The binder covers a patch near the C-terminal end of its target, a CHY-type domain-containing protein from a yeast of the Candida/Lodderomyces clade. A short helical stretch and the neighbouring loops present a mix of hydrophobic and polar side chains there. Nothing is measured at the bench: the structures and all effects on binding are computed predictions.

Target sequence: MTNQIIAQEQRVGDNKLIIKGQLIDTHTRCSHYHTELDIIALKFKCCRDSIYYPCFQCHEELAGHKIEKLPVESEIKAIVCGKCWYEMTAKEYMESQLQCPSCHGHFNPKCSLHYNLYFEM

Starting binder, 65 residues: NSEDMRRLPRVLFEYQRYVRSKRSPKAGRRLRRMILRAIEEARDEDIKDVYREALELLEDMMRNQ

Folding the sequences together gives this model.
């Protein structure tokens, strides 16, 4: 097992976030999804509250357990912006109109075709 | 362009509404027409690509009814 570029610790105020994946930059882009607009990471119900993955495939490669998705109506933060580290619920992300509510960075519109891969609907 | 940016959220909203619905054949055909028109009229190739992926996924869903 290697720990090269598989985890990034990101400080946000008094909290720390861990981005786990096949990371190619410090803004949540991974070997699977790395366009300019691939600036989100996902939290899953099956994992610790501080851990986000750039995509579900990164979770499947690194987590070592079966994925359990957060419910779409959960108040738990499920998405983090890879540009500014603003955390949002699934509902906030889906209502964001493809822009981070905090920094206004543009999200990849293709992600909105796959909400059922990210959230328990 | 600004028309592409206005239409994209509307098409994605209708796509998601269909996905969460009973997915009637009539609703599927209506959504397909909307997406095909969006592909034809879009000027941005990246946006066209989003619509093409939506069309492919929609056709899979319609095939599995």
């Amino acid at each position: 097992m290697t720990n090269q570029i598989i985890a990034q610790e990101q400080r946000v105020g008094d909290n720390k976030l861990i981005i786990k994946g096949q990371l190619i930059d410090t803004h949540t882009r991974c070997s699977h999804y790395h366009t300019e607009l691939d600036i989100i990471a996902l939290k899953f119900k099956c994992c610790r509250d501080s851990i986000y993955y750039p995509c579900f495939q990164c979770h499947e490669e690194l987590a070592g357990h079966k994925i359990e998705k957060l419910p779409v109506e959960s108040e738990i933060k499920a998405i983090v912006c890879g540009k500014c580290w603003y955390e949002m619920t699934a509902k906030e992300y889906m209502e964001s109109q493809l822009q981070c509510p905090s920094c206004h960075g543009h999200f990849n519109p293709k992600c909105s075709l796959h909400y059922n891969l990210y959230f328990e609907m | 362009n600004s028309e592409d940016m206005r239409r994209l959220p509307r098409v994605l909203f209708e796509y998601q509404r269909y996905v969460r619905s009973k997915r009637s054949p009539k609703a599927g055909r209506r959504l397909r027409r909307m997406i095909l028109r969006a592909i034809e009229e879009a000027r941005d190739e990246d946006i066209k690509d989003v619509y093409r992926e939506a069309l492919e996924l929609l056709e899979d869903m319609m095939r599995n009814q």

The minibinder meets this surface with its first and third helices, which lie against target residues Leu98, Pro109, Lys110, Ser112, Leu113, His114, Tyr115 and Met121. Every change is in the binder. Each mutant is made from, and compared with, the current lead, which at first is the starting design.

## Mutant 1: L8I and R20L

On the binder's first helix, Leu8 rests against the target's Leu98 and Pro109, and Arg20 against its Met121. With both changed, predicted binding is weaker. The new side chains keep those partners, but contacts shift elsewhere: binder Met5 and Pro9 gain some, while Leu12, Glu53 and Leu57 each lose one. The binder may sit a little differently, though neither change can be singled out.

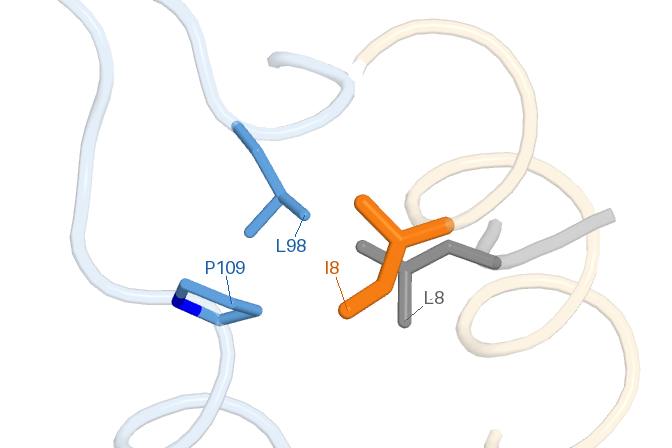
L8I beside target Leu98 and Pro109, with the old side chain gray, the new one orange and target residues blue. Each close-up shows one of several predicted models, with close polar atoms joined by dashes; the discussion ignores those that don't recur across predictions.

## Mutant 2: Y15L and E53T

The binder's Tyr15 touches target Leu113. Its Glu53, on the third helix, also touches Leu113, forms a salt bridge with Lys110 and hydrogen bonds to His114. The pair of changes is predicted to impair binding severely, and the binder can no longer be placed reliably. Threonine is short and uncharged, so it cannot replace the salt bridge, but losing the aromatic ring may matter too.

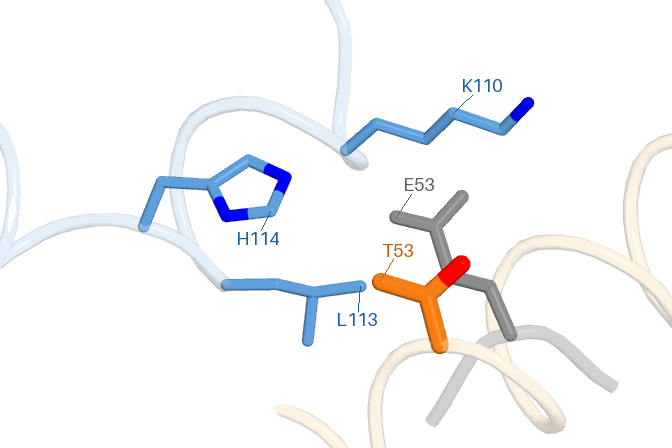
E53T with target Lys110, Leu113 and His114.

## Mutant 3: L57K

Leu57, on the binder's third helix, lies against target Leu113 and His114. Predicted binding is weaker with lysine here, and the arrangement of the complex becomes uncertain. A charged group is probably a poor substitute for leucine beside a hydrophobic side chain.

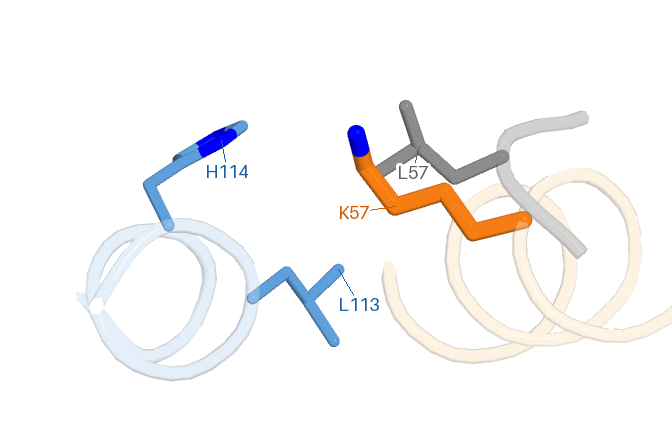
L57K with target Leu113 and His114.

## Mutant 4: R20Q and V50L

Binder Arg20 meets the target's Met121, while Val50, on the third helix, sits against its Pro109 and Lys110. Together the changes are predicted to impair binding. No dependable structure emerges, so a shorter reach at 20 and crowding at 50 both remain possible causes.

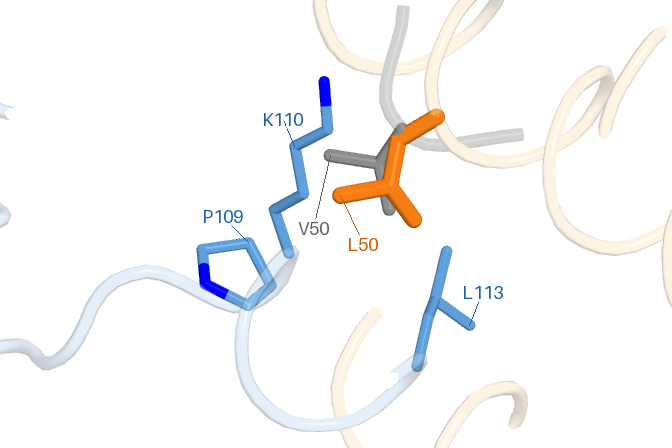
V50L with target Pro109, Lys110 and Leu113.

## Mutant 5: A54P

The methyl group of Ala54, within the binder's third helix, touches target Leu113. Proline makes predicted binding much weaker and leaves the binder's position unresolved. It lacks the backbone NH needed for helical hydrogen bonding, so it probably distorts the helix where it meets the target.

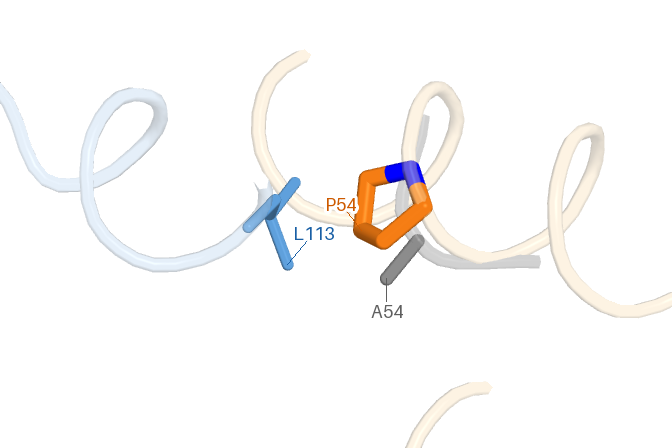
A54P, laid onto the earlier design's pose, beside target Leu113.

## Mutant 6: V50L and L57I

Both changes fall on the binder's third helix, where Val50 contacts target Pro109 and Lys110, and Leu57 contacts Leu113 and His114. Predicted binding is far weaker, with no trustworthy placement. Both positions stay hydrophobic, so shape is the likely issue. V50L now appears in two weaker mutants, which is suggestive, but it is never tested alone.

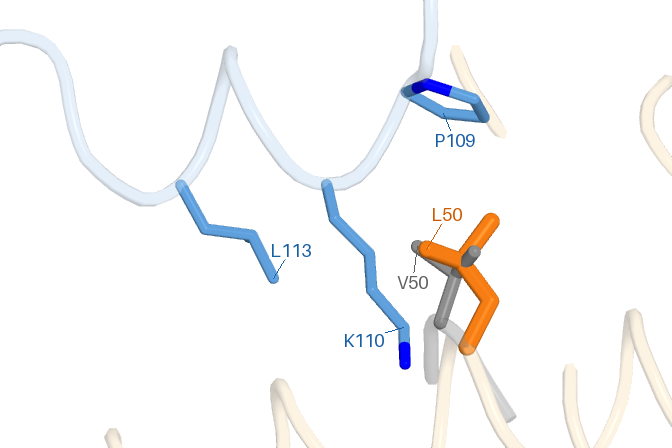
V50L, laid onto the earlier design's pose, with target Pro109, Lys110 and Leu113.

## Mutant 7: L12M and Q16I

On the binder's first helix, Leu12 touches target Pro109 and Leu113, while Gln16 hydrogen bonds to the backbone of Ser112 and leans on Tyr115. This combination is predicted to impair binding. Met12 keeps Leu113 and trades Pro109 for Leu98. Ile16 touches the target's Met94 and Tyr115, but its side chain cannot hydrogen bond. That lost bond is a plausible cost, although the methionine may contribute.

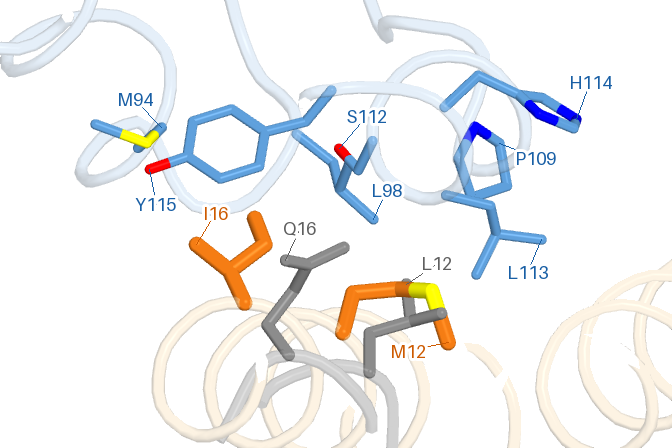
L12M and Q16I among target Met94, Leu98, Pro109, Ser112, Leu113, His114 and Tyr115.

## Mutant 8: S24L

Ser24 sits in a binder loop and has no lasting contact with the target. With leucine, predicted binding is essentially unchanged, and the current lead stays. The new side chain finds no partner either. Binder Leu57 loses touch with target His114, apparently at little cost.

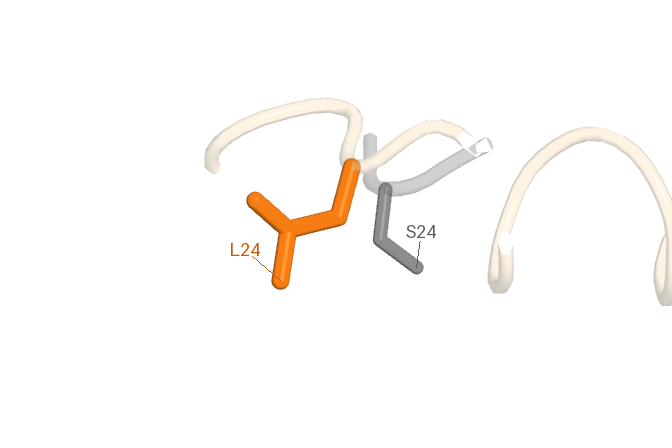
S24L, with no target residue close enough to be drawn.

## Mutant 9: Q16N and S21G

Binder Gln16 hydrogen bonds to the target's Ser112 backbone and touches Tyr115, whereas Ser21, in the loop after the first helix, makes no regular contact. Predicted binding is stronger, and this mutant becomes the current lead.

Asn16 preserves both interactions with a side chain one carbon shorter, and Gly21 stays clear of the target. Binder Leu12 gains Ser112, while Leu57 loses His114. The shorter amide may let the helix settle closer, or glycine may ease the turn out of it; the two effects cannot be separated.

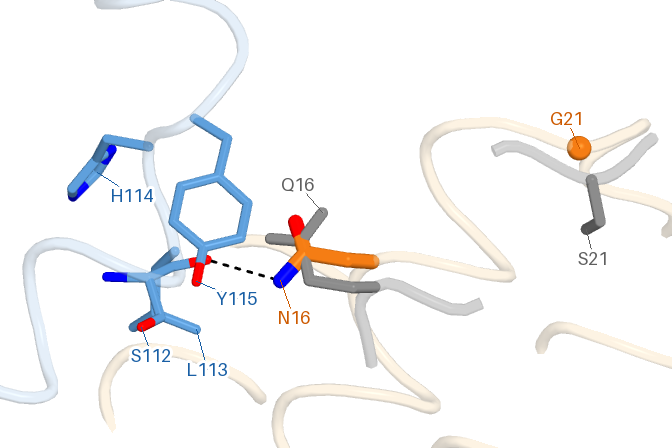
Q16N and S21G, with target Ser112, Leu113, His114 and Tyr115.

## Mutant 10: R20A

The binder's Arg20 extends to target Met121. Trimming it to alanine is predicted to impair binding. Ala20 only grazes the methionine, suggesting that arginine's long chain supplies useful contact. Reach may not be everything, since leucine keeps that contact in mutant 1, which also carries L8I and fares worse.

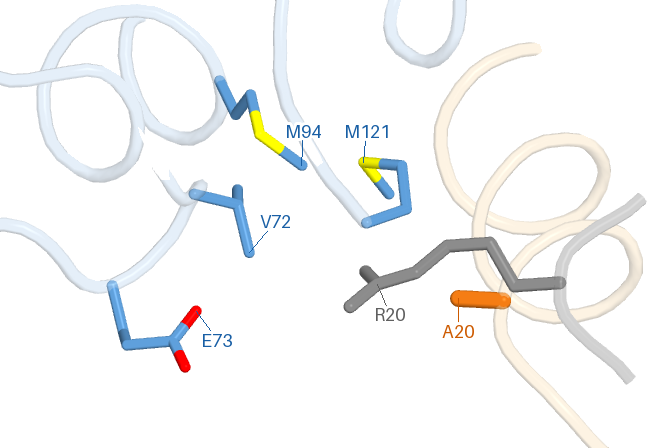
R20A with target Val72, Glu73, Met94 and Met121.

## Mutant 11: D49K

Asp49, on the binder's third helix, forms a salt bridge with target Lys110. When its charge is reversed, predicted binding is much weaker. Lys49 holds no stable contact, and binder Pro9's gains at target Gln97 and Leu98 do not compensate. Most likely, an attraction to Lys110 has become a repulsion.

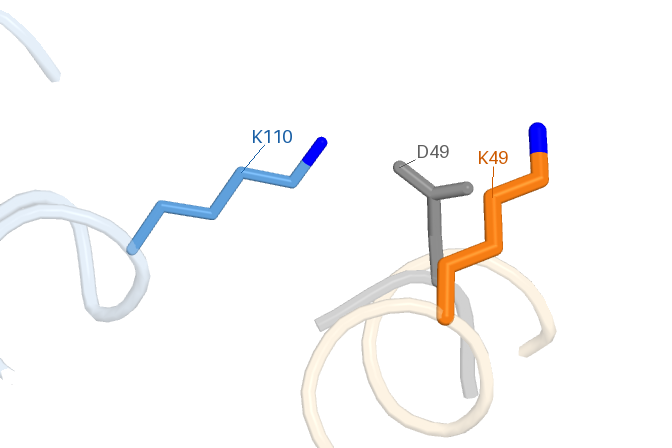
D49K beside target Lys110.

## Mutant 12: L12E and A54V

In the current lead, Leu12 nestles among target Leu98, Pro109, Ser112 and Leu113, and Ala54 meets Leu113 from the other helix. The changes are predicted to impair binding greatly, and the docking becomes unreliable. Glutamate would bring a charge into largely hydrophobic surroundings, and valine would add bulk at a close contact. Either could be responsible.

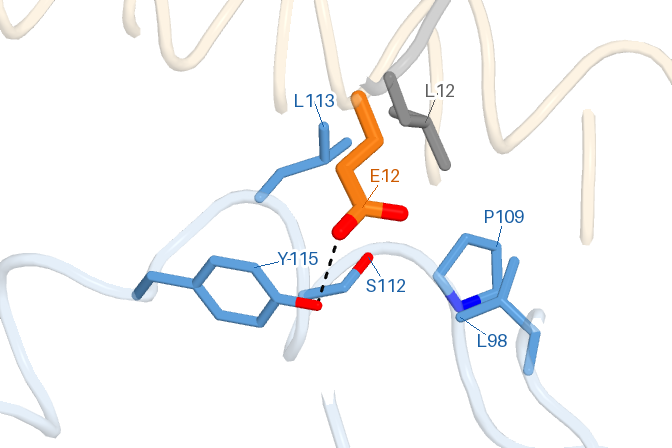
L12E with target Leu98, Pro109, Ser112, Leu113 and Tyr115.

## Mutant 13: Y15Q and E53D

Binder Tyr15 lies against target Leu113, and Glu53 engages Lys110, Leu113 and His114. For this mutant, predicted binding is far weaker and no clear arrangement is found. Aspartate keeps the charge but may be too short to serve all three partners, while glutamine gives up a broad ring. As in mutant 2, the two positions change together, so their shares are unknown.

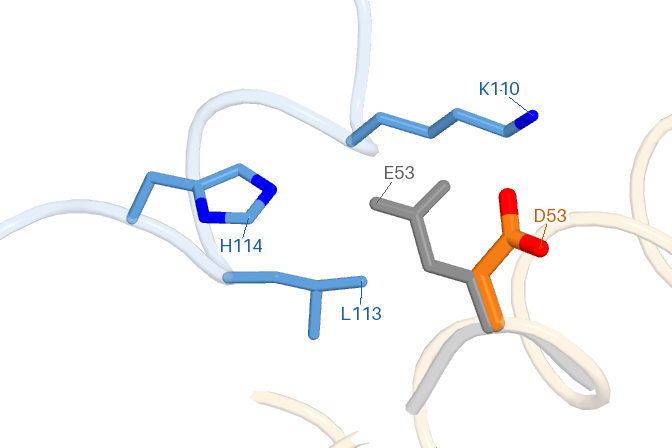
E53D, laid onto the earlier design's pose, with target Lys110, Leu113 and His114.

## Mutant 14: L12F

Here the binder's Leu12, between target Leu98, Pro109, Ser112 and Leu113, changes alone. Phenylalanine is predicted to impair binding sharply, leaving the complex poorly defined. Hydrophobicity seems insufficient: the site probably suits leucine's size and shape and cannot accommodate a rigid ring.

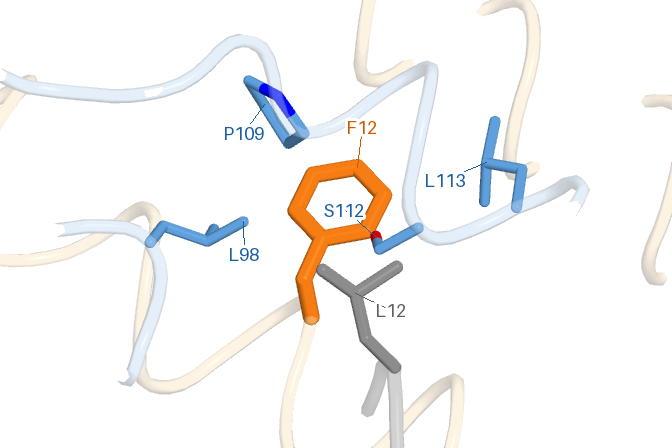
L12F with target Leu98, Pro109, Ser112 and Leu113.

## Mutant 15: Y15W

The ring of binder Tyr15 rests on target Leu113. With tryptophan, predicted binding is weaker. Trp15 keeps that contact and adds a hydrogen bond to the Leu113 backbone, but binder Leu12 loses both Pro109 and Leu113. The larger ring may displace its neighbour, a reminder to look beyond the changed residue.

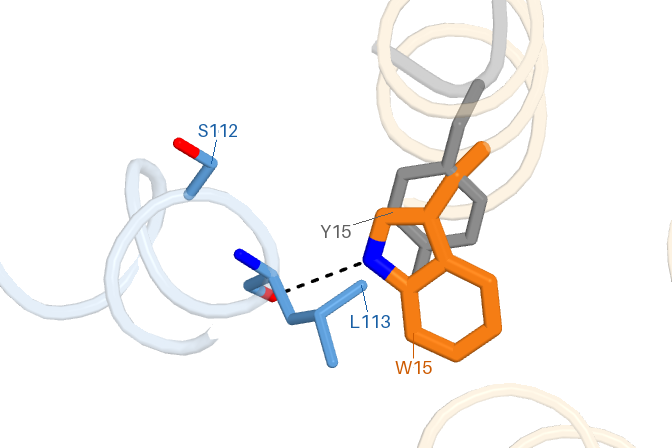
Y15W with target Ser112 and Leu113.

## Mutant 16: R20K and E53K

The binder's Arg20 touches target Met121, and its Glu53 contacts Leu113 while bonding to Lys110 and His114. Two lysines in their place make predicted binding much weaker, with the binder's position in doubt. The charge reversal facing Lys110 is the likelier cause, by analogy with D49K, although R20K cannot be excluded.

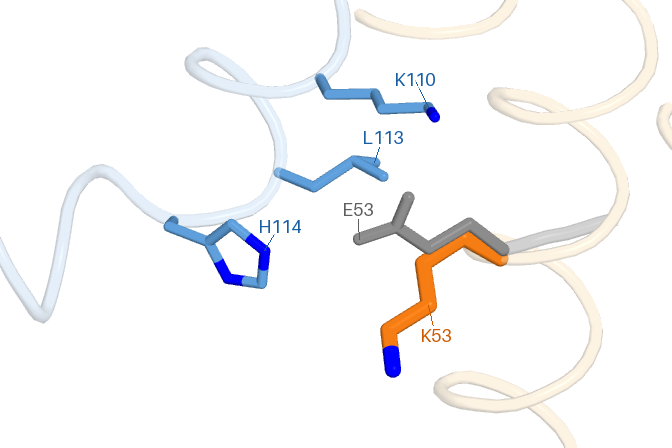
E53K with target Lys110, Leu113 and His114.

## Mutant 17: D46F

Asp46, early in the binder's third helix, has no persistent contact with the target. Phenylalanine here is predicted to improve binding, and the change is carried into the current lead. Phe46 reaches the target's Leu37 and Pro109. The ring probably helps by covering hydrophobic surface that aspartate leaves unused, extending the interface without costing an existing contact.

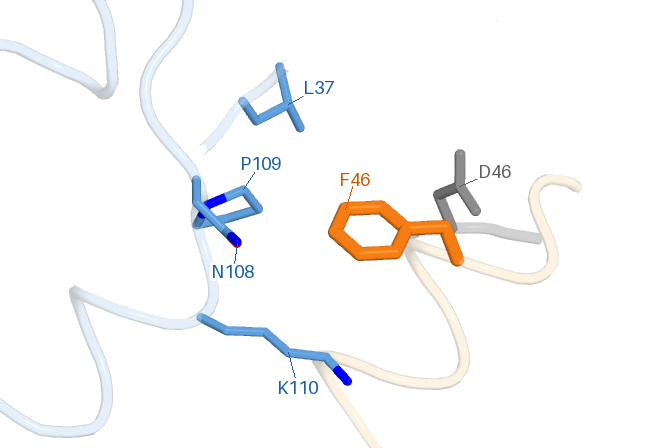
D46F with target Leu37, Asn108, Pro109 and Lys110.

## Mutant 18: P9L

Pro9, in the binder's first helix, only brushes target Leu98. Predicted binding is stronger with leucine, so this mutant takes over as the current lead. Leu9 lies against target Gln97 and Leu98, though binder Leu12 gives up Pro109. The gain could come from the added contact, from removing a proline from a helix, or from both.

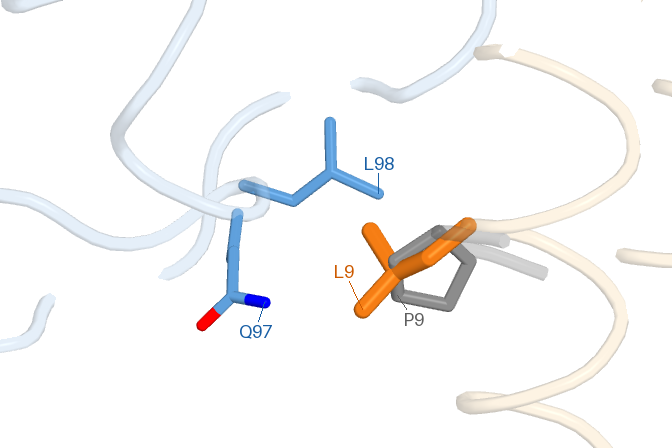
P9L with target Gln97 and Leu98.

## Mutant 19: L9A

The binder's Leu9 now contacts target Gln97 and Leu98. Changing it to alanine is predicted to impair binding greatly. Ala9 scarcely reaches Leu98, and Leu12's return to target Pro109 does not make up for it. Since alanine suits helices well, leucine's advantage over proline probably lies mainly in the surface its side chain covers.

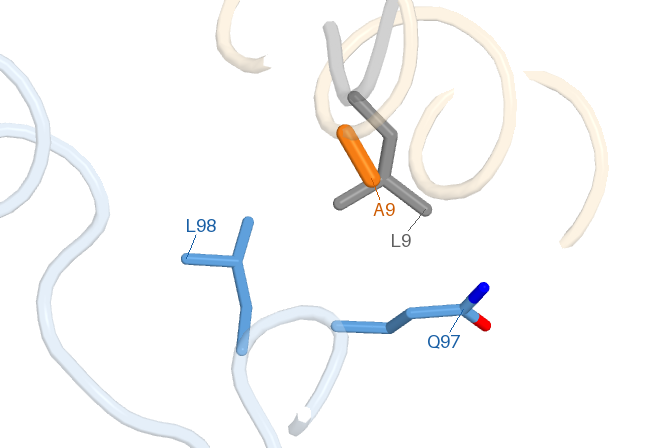
L9A with target Gln97 and Leu98.

## What this target wants from a binder

The best design overall is mutant 18, carrying P9L, Q16N, S21G and D46F. Its predicted binding is much stronger than that of the starting design, and its interface is modelled with confidence.

Final binder: NSEDMRRLLRVLFEYNRYVRGKRSPKAGRRLRRMILRAIEEARDEFIKDVYREALELLEDMMRNQ

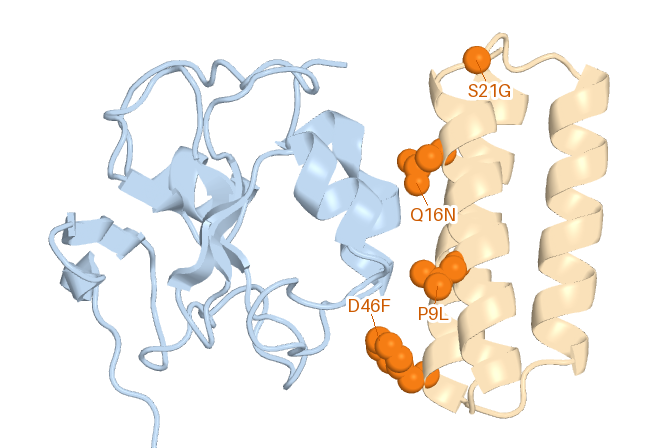
The final complex, with the target pale blue, the binder pale orange and side chains that differ from the start as orange spheres.

The predictions favor a closely fitted, largely hydrophobic surface around the target's Leu113 and Pro109. Binder Leu12, Tyr15, Ala54 and Leu57 surround Leu113, while Leu8 and Val50 cover Pro109. Leucine is preferred at 12 and 57, tyrosine at 15 and alanine at 54; the evidence for Leu8 and Val50 comes only from paired changes. At the edges, added hydrophobic bulk is favored, with Leu9 against target Gln97 and Leu98, and Phe46 against Leu37 and Pro109.

Among polar groups, the predictions favor acidic residues facing target Lys110: most clearly Asp49, and probably Glu53, which also bonds to His114. Position 16 appears to suit an amide that can hydrogen bond to the Ser112 backbone, with asparagine favored in company with Gly21. Arginine at 20 offers the reach to target Met121.

The changes to avoid, by these predictions, are positive charge facing Lys110, charge in place of the leucines around Leu113, larger rings at 12 or 15, proline at 54, and trimming 9 or 20 to alanine.